Designing a minibinder against 2-keto-4-pentenoate hydratase

The target is 2-keto-4-pentenoate hydratase/2-oxohepta-3-ene-1,7-dioic acid hydratase from Actinomycetes.

Target sequence: MRLVSYMDPSGRPAPGADLPDVGVVDLSRVLDAHGVAAPSTVADVFRRGQDYQESVRRVLADVAGDDRQAEARGWVVPPPVALLAPLGERVLIVAAGTNYRSHVEEMGEEPPKKPAWFIKSSNSVIGTGAPVRIPRAAPDMVDFEGEFCVVFGRTCHAVTAADAMDYIGGYTIINDVSARDAFIAIGKATTPEEGRWAWTDMLLGKQFPTFCPMGPVVVTADEIADPADLTITTTLNGRLMQKGHTSDLLVGIPQLIEQMSRYFTFEPGDVLSTGTPAGVGMGRKPPVFMRAGDEVRVAIEGIGELVNTITGP

Starting binder sequence: SEALERLSKMNRKILRFYYKMLTIAVEDTEARIKESGSRVEKRALRAKLAELLTDRQDAREVLAQ

Here is the predicted structure of the unmutated complex.
């Protein structure tokens, strides 16, 4: 299934499904008409479990077979569809840093013994089509990082790599937007304490409002035969910036889940991002940073394109 | 100088990263100057570049010790 959240005409977020030959359908309307309980959000589809998801999948397959009925019944959301971040609620977002061989090499670093990891604020999340806003506090070095993400389908804590794939409900894309400006300020520190804050400032530079584009959809795990065999690309104004492949992950998805589930309990709908490939703006010669009027696109095979415009402070 | 004294107290791994970030900012600012069609914008960018070059030279001097 290709699950979305969209803004309905009344100004309320609603769960939907993207059906390639039909368009976006409203899940509540479709499922009510077929005697299946409507989910409150896309995350709720995962929370209700696999039997519920199979019921939803069966209904959507029937709807996809009869696009004229879907239109006549008012199940199809009229274009243009205002897509939102796909999960429909605040979720935990854990991201791996320095987890692509090509990215570590472009930065002139050695592979770490384990990936660095951090949280993206749930308040930073936006959907496809929404603007990334350049912050006044850090306007000069706003950078893109296209990333492939796992969405959990089961409560996941202290699981082994051998079992880890069973906990995946689906996949999505993020752009781990990063303001690199904070490290220019480190040379102005007047105390040792101020110097130590510089280590955290790179993480703060990832937390600005709008700095976690997510989407365009969540694809359920059945849609991706091998999550280690996907192409990821990022373009800026039509220019190719990043091109990576998920086989280039230094720590693979099962091992990332094992490592992170020791510390976190992931609930259904929570997100684990696997890192970014080579081609980030700071790694280019000359460097390339996002500016007002730019358009950034992150595309992953089998998922789609996450597209955002950049607006000024 | 106050700048050299501050930088000399900094962890050297942090100082190398700071020098790298200054180099990236210098290159970006130079590219922006070349692309700008505005005399006002170029003047502001050249002032910024001068500050970045000074800061980078100070970091280089400390790293050479």
């Amino acid at each position: 299934m290709r699950l979305v959240s969209y803004m309905d005409p009344s100004g309320r977020p609603a769960p939907g499904a993207d059906l390639p030959d039909v368009g976006v359908v409203d899940l509540s309307r479709v499922l009510d008409a077929h005697g299946v309980a409507a989910p409150s959000t896309v995350a709720d589809v995962f929370r209700r479990g696999q039997d519920y998801q199979e019921s939803v999948r069966r209904v959507l397959a029937d709807v996809a077979g009869d696009d004229r009925q879907a239109e006549a019944r008012g199940w199809v959301v009229p274009p243009p569809v205002a897509l939102l971040a796909p999960l429909g609620e605040r979720v935990l977002i854990v991201a791996a840093g320095t987890n692509y061989r090509s990215h570590v090499e472009e930065m002139g670093e050695e592979p770490p013994k384990k990936p660095a990891w951090f949280i993206k604020s749930s308040n930073s999340v936006i959907g496809t089509g929404a603007p990334v806003r350049i912050p006044r506090a850090a306007p000069d070095m706003v950078d893109f990082e296209g990333e492939f993400c796992v969405v959990f389908g089961r409560t996941c804590h202290a699981v082994t790599a051998a079992d880890a794939m069973d906990y995946i409900g689906g996949y999505t894309i993020i752009n781990d937007v990063s303001a690199r400006d904070a490290f220019i300020a480190i040379g102005k520190a007047t105390t040792p304490e101020e110097g130590r804050w510089a280590w955290t400032d790179m993480l703060l530079g990832k937390q600005f409002p709008t700095f976690c584009p997510m989407g365009p959809v969540v694809v359920t795990a059945d849609e991706i035969a091998d999550p280690a065999d996907l192409t990821i690309t990022t373009t800026l104004n039509g220019r190719l910036m990043q091109k990576g492949h998920t086989s280039d992950l230094l720590v693979g998805i099962p091992q990332l889940i094992e490592q992170m589930s020791r510390y976190f309990t992931f609930e259904p709908g929570d997100v684990l991002s696997t890192g970014t490939p080579a081609g980030v703006g700071m790694g280019r010669k000359p460097p390339v940073f996002m500016r007002a009027g730019d358009e950034v696109r992150v595309a992953i095979e089998g998922i789609g394109e996450l597209v955002n415009t950049i607006t000024g402070p | 100088s106050e700048a050299l004294e501050r930088l000399s107290k900094m962890n050297r791994k942090i100082l190398r990263f700071y020098y790298k970030m200054l180099t990236i900012a210098v290159e970006d600012t130079e590219a922006r100057i070349k692309e700008s069609g505005s005399r006002v914008e170029k003047r502001a960018l050249r002032a910024k570049l001068a500050e970045l070059l000074t800061d980078r030279q100070d970091a280089r001097e400390v790293l050479a010790q």

Every structure here is a model, and every statement about binding is a prediction from scoring the modelled interface, with nothing measured.

1. The first variant combines L22F, in the binder's second helix, with D55K, in its third, and comes out far behind the starting design in the prediction. Originally L22 rests against target I184, and D55 forms a salt bridge with target K188. With both mutations, the binder can no longer be placed on the target with confidence. The lysine would put a positive charge beside another, and the phenylalanine may be too bulky for the leucine's space, but their effects cannot be separated here. The starting design remains the template for the next variant.

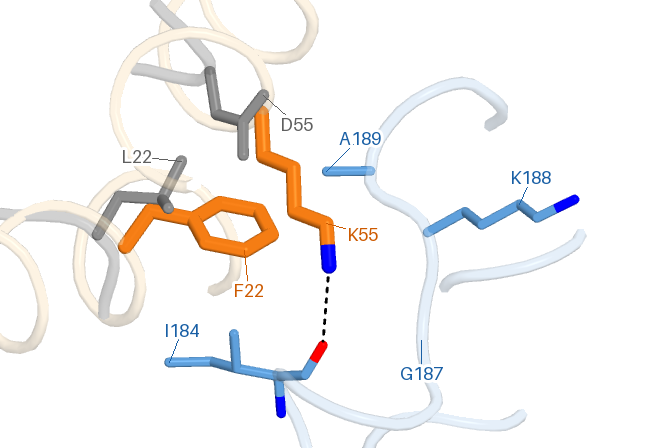
L22F and D55K near target I184, G187 and K188, with old side chains in gray, new ones in orange and target residues in blue. Throughout, dashed lines are the polar contacts of just the one model drawn; some don't hold up in repeat predictions, and the text doesn't count them.

2. D28Y, in the second helix, is superior to the template by the score. The aspartate touches target F289 and pairs with target R291. The tyrosine gives up that salt bridge and lies against both P287 and F289 of the target. Proline and phenylalanine offer good surfaces for an aromatic ring, and that packing is probably worth more than a charge pair competing with water. Elsewhere, binder K20 gains a salt bridge to target E109, and binder A25 meets target M141. D28Y is carried forward.

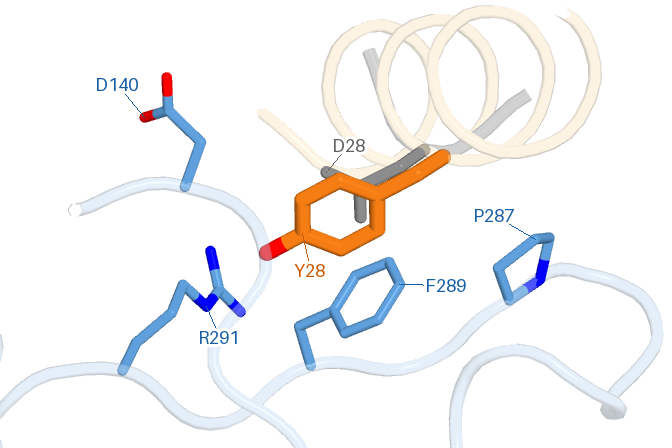
D28Y with target D140, P287, F289 and R291.

3. With Y18W, also in the second helix, the prediction is about level with the template. The tyrosine contacts target I184, I186 and G187. The tryptophan keeps these contacts and adds a hydrogen bond to the backbone of target I184, while binder L7 and M10 reach target G187 and binder F17 reaches target I186. The site evidently has room for a larger aromatic ring, though the contacts do not explain why the additions bring no benefit. The template keeps Y18.

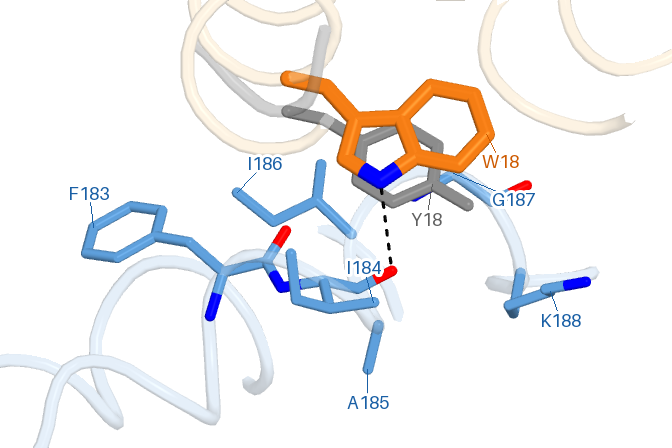
Y18W beside the target stretch from F183 to K188.

4. K48N, in the third helix, is inferior by the score. The lysine forms a salt bridge with target D140, whereas the shorter, neutral asparagine finds no lasting partner. The salt bridges from binder K20 to target E109 and from binder E35 to target R291 also disappear. The simplest reading is that a long, positive side chain is useful near this target aspartate, although the more distant losses may contribute. K48 stays.

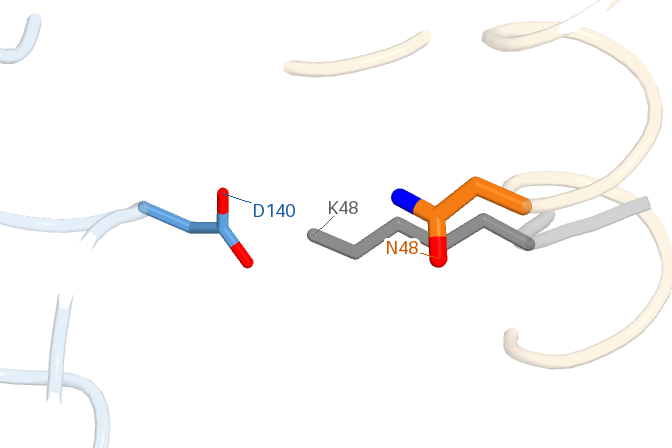
K48N and target D140.

5. The next variant pairs E27M with A31I in the second helix, and it roughly ties with the template. E27 lies against target P287 and makes a salt bridge with target K285; methionine keeps only the proline contact. At binder position 31, isoleucine touches target P286 just as alanine does. Binder R32 picks up a salt bridge to target D140, while binder K20 loses its own to target E109. Gains and losses may cancel, or neither mutation may matter much. Neither is kept.

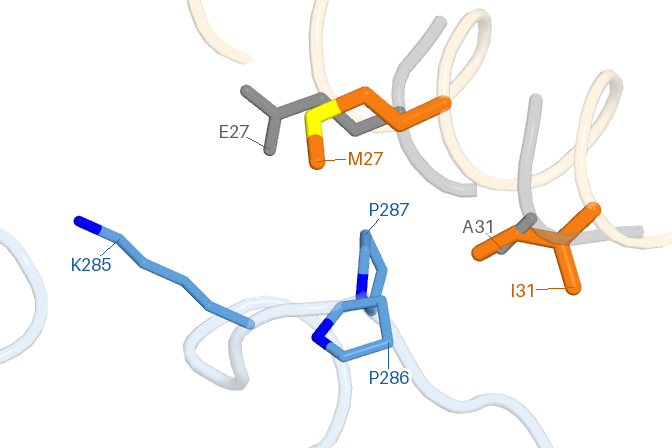
E27M and A31I alongside target K285, P286 and P287.

6. I24W, in the middle of the second helix, falls far behind in the prediction. The isoleucine sits among target M141, M282, P287 and F289, a hydrophobic cluster well suited to a branched aliphatic side chain. With tryptophan there, the model finds no reliable bound arrangement. The large, rigid indole probably cannot fit without pushing the helix away from the target, though there is no trustworthy structure in which to check this. The template retains I24.

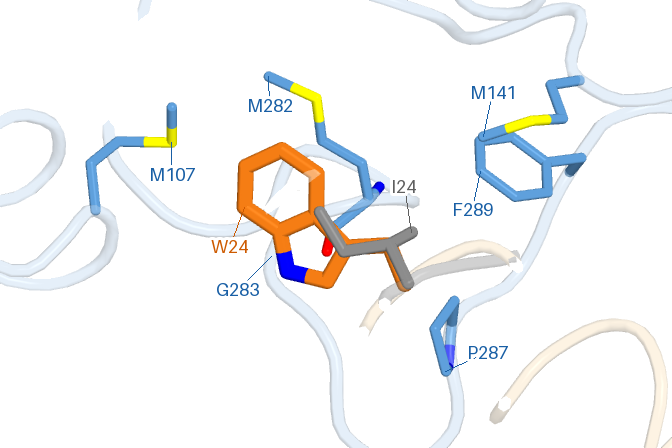
I24W among target M107, M141, M282, P287 and F289.

7. Making A25L and Y28D together in the second helix gives a variant that is far inferior by the score. In the template, A25 touches target M141 and Y28 covers target P287 and F289; the variant has no dependable placement. Y28D undoes the earlier gain, so some loss is expected. The starting design docks with that same aspartate, however, which suggests that the leucine adds trouble, perhaps by crowding target M141. This pair alone cannot establish that, and both mutations are dropped.

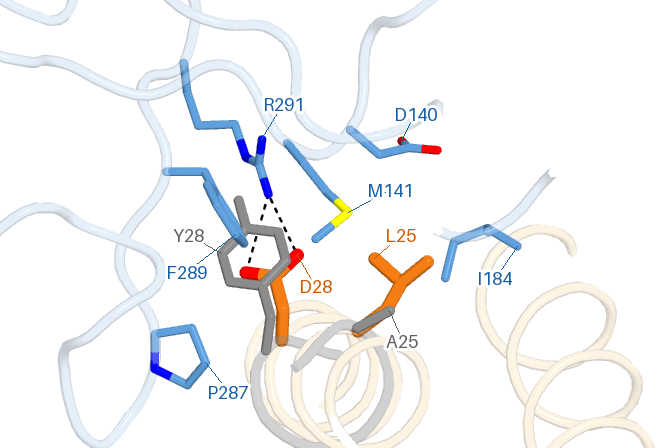
Y28D and A25L with target M141, I184, P287, F289 and R291.

8. L4V in the first helix and I14T in the second together come out ahead in the prediction. Neither leucine nor valine at binder position 4 makes a persistent contact with the target. At position 14, the isoleucine leans on target W199, while the smaller, more polar threonine sits against target I186. Binder K20 again loses its salt bridge to target E109, a loss that has now accompanied a worse, an unchanged and a better result, so it seems not to be decisive. A better fit at position 14 is plausible, but L4V could act indirectly through the binder's fold, and neither can take the credit alone. Both join the template.

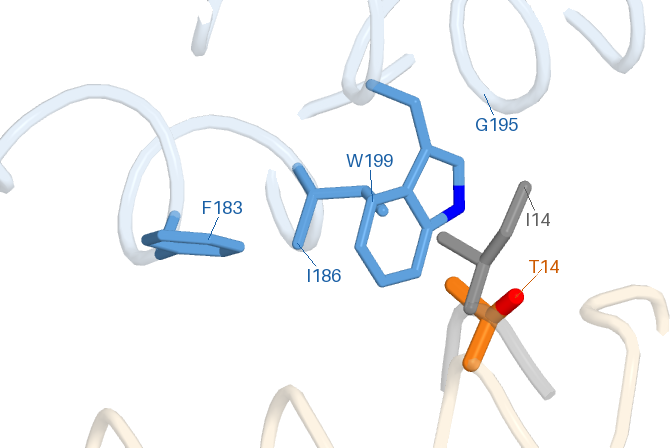
I14T with target F183, I186, G195 and W199.

9. Y28R puts the design far behind the template in the prediction. The tyrosine's packing against target P287 and F289 is removed, and no convincing complex emerges. Tyrosine thus outperforms both charged residues tried here, consistent with a preference for a ring against this nonpolar patch. Arginine may be especially unsuitable because it adds positive charge near target R291, which the original aspartate could pair with. Y28 is retained.

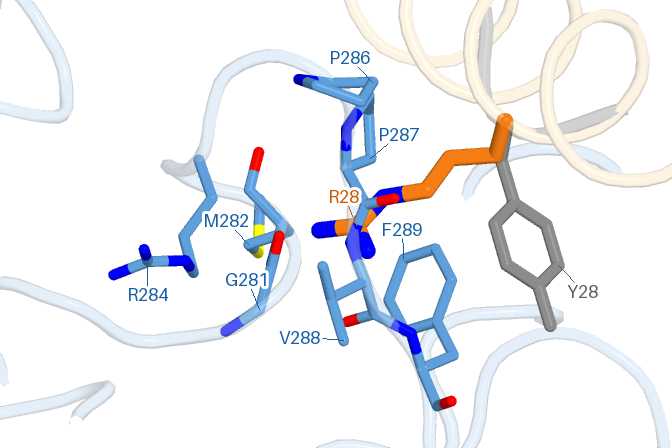
Y28R, laid onto the earlier design's pose, with target M282, R284, P287, V288 and F289.

10. N11D, in the loop between the binder's first two helices, proves superior by the score. The asparagine has no regular partner on the target, but aspartate, almost the same shape and negatively charged, forms a salt bridge with target R196. Next door, binder M10 moves from target I186 onto target A189, T191 and P192. Binder R6 loses a hydrogen bond to the backbone of target A189, and binder Y18 loses touch with target I184. The new charge pair probably drives the gain, perhaps helped by the repacked methionine. The template now includes D11.

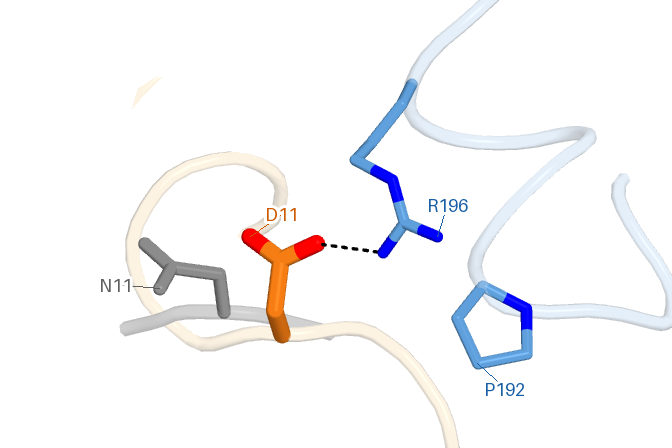
N11D near target P192 and R196.

11. By the score, Y18R is far inferior to this new template. The tyrosine lies across target F183, I186 and G187. Arginine hydrogen-bonds to the backbone of target G187 and touches that residue and target K188, but it leaves the two hydrophobic side chains and brings its charge near a lysine. Binder R6 loses its own hydrogen bond to target G187, and binder M10 slips off target T191 and P192. New contacts from binder R6 to target T190 and binder R32 to target D140 do not compensate. Since tryptophan is tolerated in an earlier template, the likely requirement is a broad aromatic surface. Y18 stays.

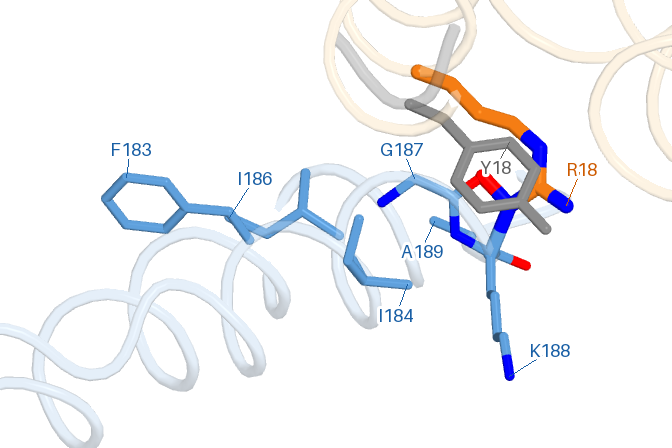
Y18R with target F183, I186, G187 and K188.

12. A25F, in the second helix, comes out behind by a wide margin. The alanine touches only target M141, whereas phenylalanine reaches target D140, M141 and I184. Binder Y18 and L22 also gain contact with target I184, and binder M10 retreats from target A189, T191 and P192 to target I186. The local contacts alone do not explain so large a loss. The distant changes suggest that the ring shifts the whole helix, and a shortage of room would also fit the result of the variant containing A25L. The template keeps its alanine.

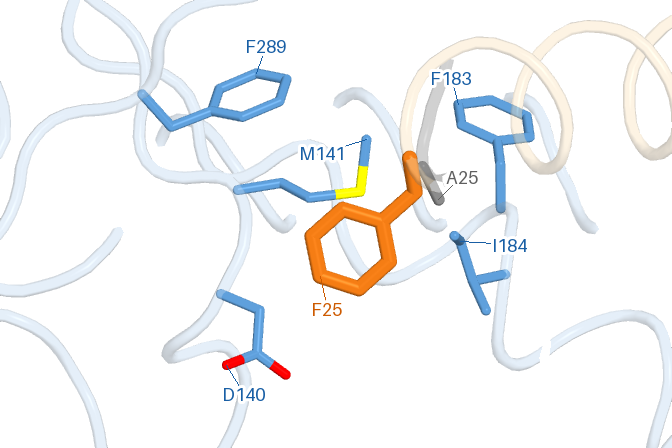
A25F among target D140, M141, F183, I184 and F289.

13. The prediction places I24A far behind the template. Here the isoleucine contacts target M282, P287 and F289, and alanine reaches only the proline. Binder M10 again trades target A189, T191 and P192 for target I186, while binder R6 meets target T190 and binder T14 meets target W199. A methyl group probably leaves the hydrophobic cluster underfilled. Taken with I24W, this points to a site that is sensitive to size in both directions, and I24 is kept.

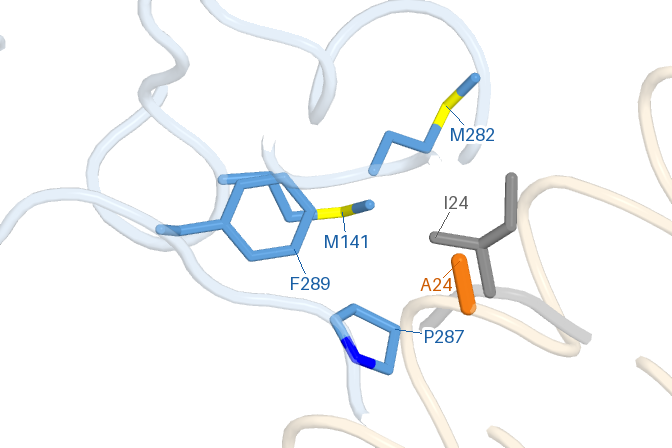
I24A with target M141, M282, P287 and F289.

14. A variant with R6E in the first helix and K48F in the third is greatly inferior by the score. In the template, R6 donates a hydrogen bond to the backbone of target G187, and K48 now only grazes target D140. After the mutations, the model cannot settle on a position for the binder. Glutamate cannot donate that hydrogen bond, and phenylalanine offers no charge to complement the target aspartate. Because K48N is unfavorable by itself in an earlier template, the loss cannot be assigned to R6E alone. Neither mutation is adopted.

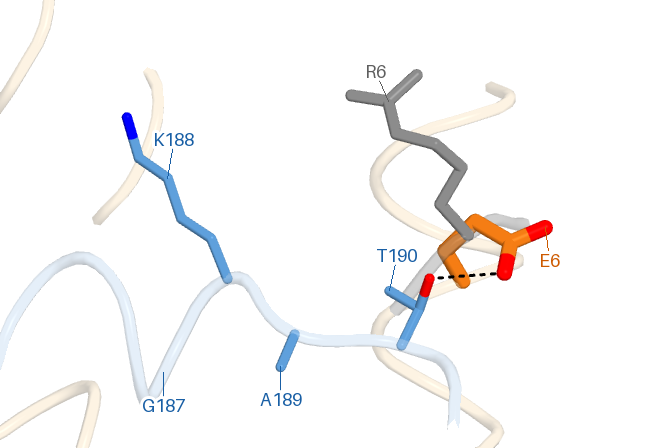
R6E beside target G187, K188, A189 and T190.

15. D11E, in the binder's first loop, leaves the prediction essentially unchanged. Glutamate preserves the salt bridge to target R196, and its longer side chain also rests against that arginine. With both acids about equal and asparagine behind aspartate, the negative charge appears to matter more than the exact reach. The template keeps D11.

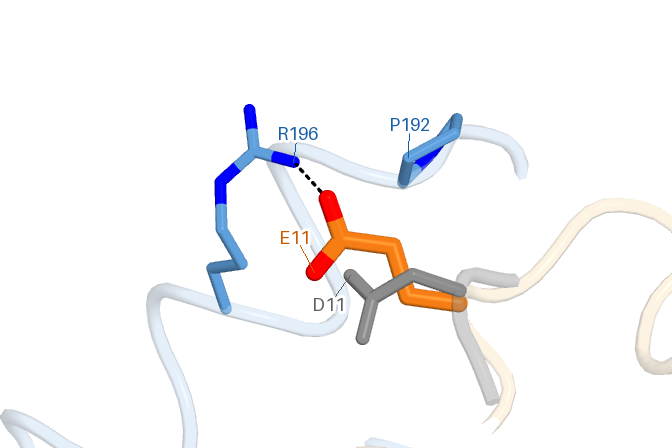
D11E near target P192 and R196.

The best design overall is variant 10, which carries L4V, N11D, I14T and D28Y. It comes out far ahead of the starting design in the prediction, and its interface is modelled with confidence.

Final binder sequence: SEAVERLSKMDRKTLRFYYKMLTIAVEYTEARIKESGSRVEKRALRAKLAELLTDRQDAREVLAQ

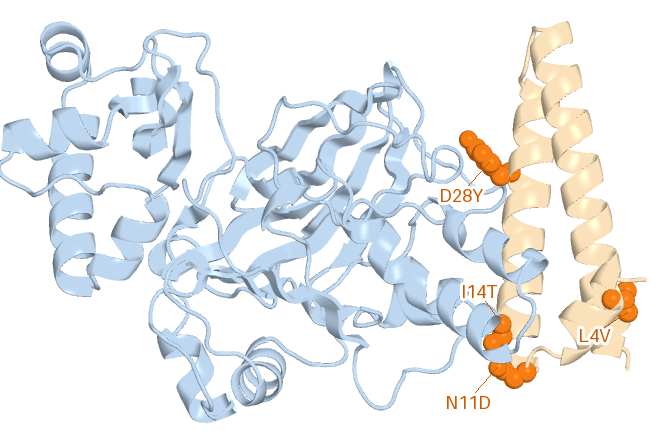
The whole final complex, with the target in pale blue, the binder in pale orange and the side chains that differ from the start as orange spheres.

The predictions favor a binder whose second helix presents a closely fitted, largely hydrophobic face. Binder position 24 does best with a medium-sized aliphatic residue, isoleucine, against target M282, P287 and F289. Position 25 suits a small residue beside target M141, and position 28 a tyrosine along target P287, V288 and F289. At position 18, either tyrosine or tryptophan serves near target I186 and G187. Binder F17 and M21 extend this face around target F183 in the model, although neither is tested by mutation. Threonine at position 14 is supported only in combination with valine at position 4.

Around that face, the predictions favor an acid at binder position 11 to meet target R196. They also support keeping binder K48 near target D140 and, less certainly, binder R6 at the backbone of target G187. The changes to avoid are a much larger or smaller residue at binder position 24, bulk at 25, and a charged residue in place of the ring at 18 or 28. Extra contacts alone do not improve predicted binding to this target, which appears to depend more on the size and chemistry of each side chain suiting its site.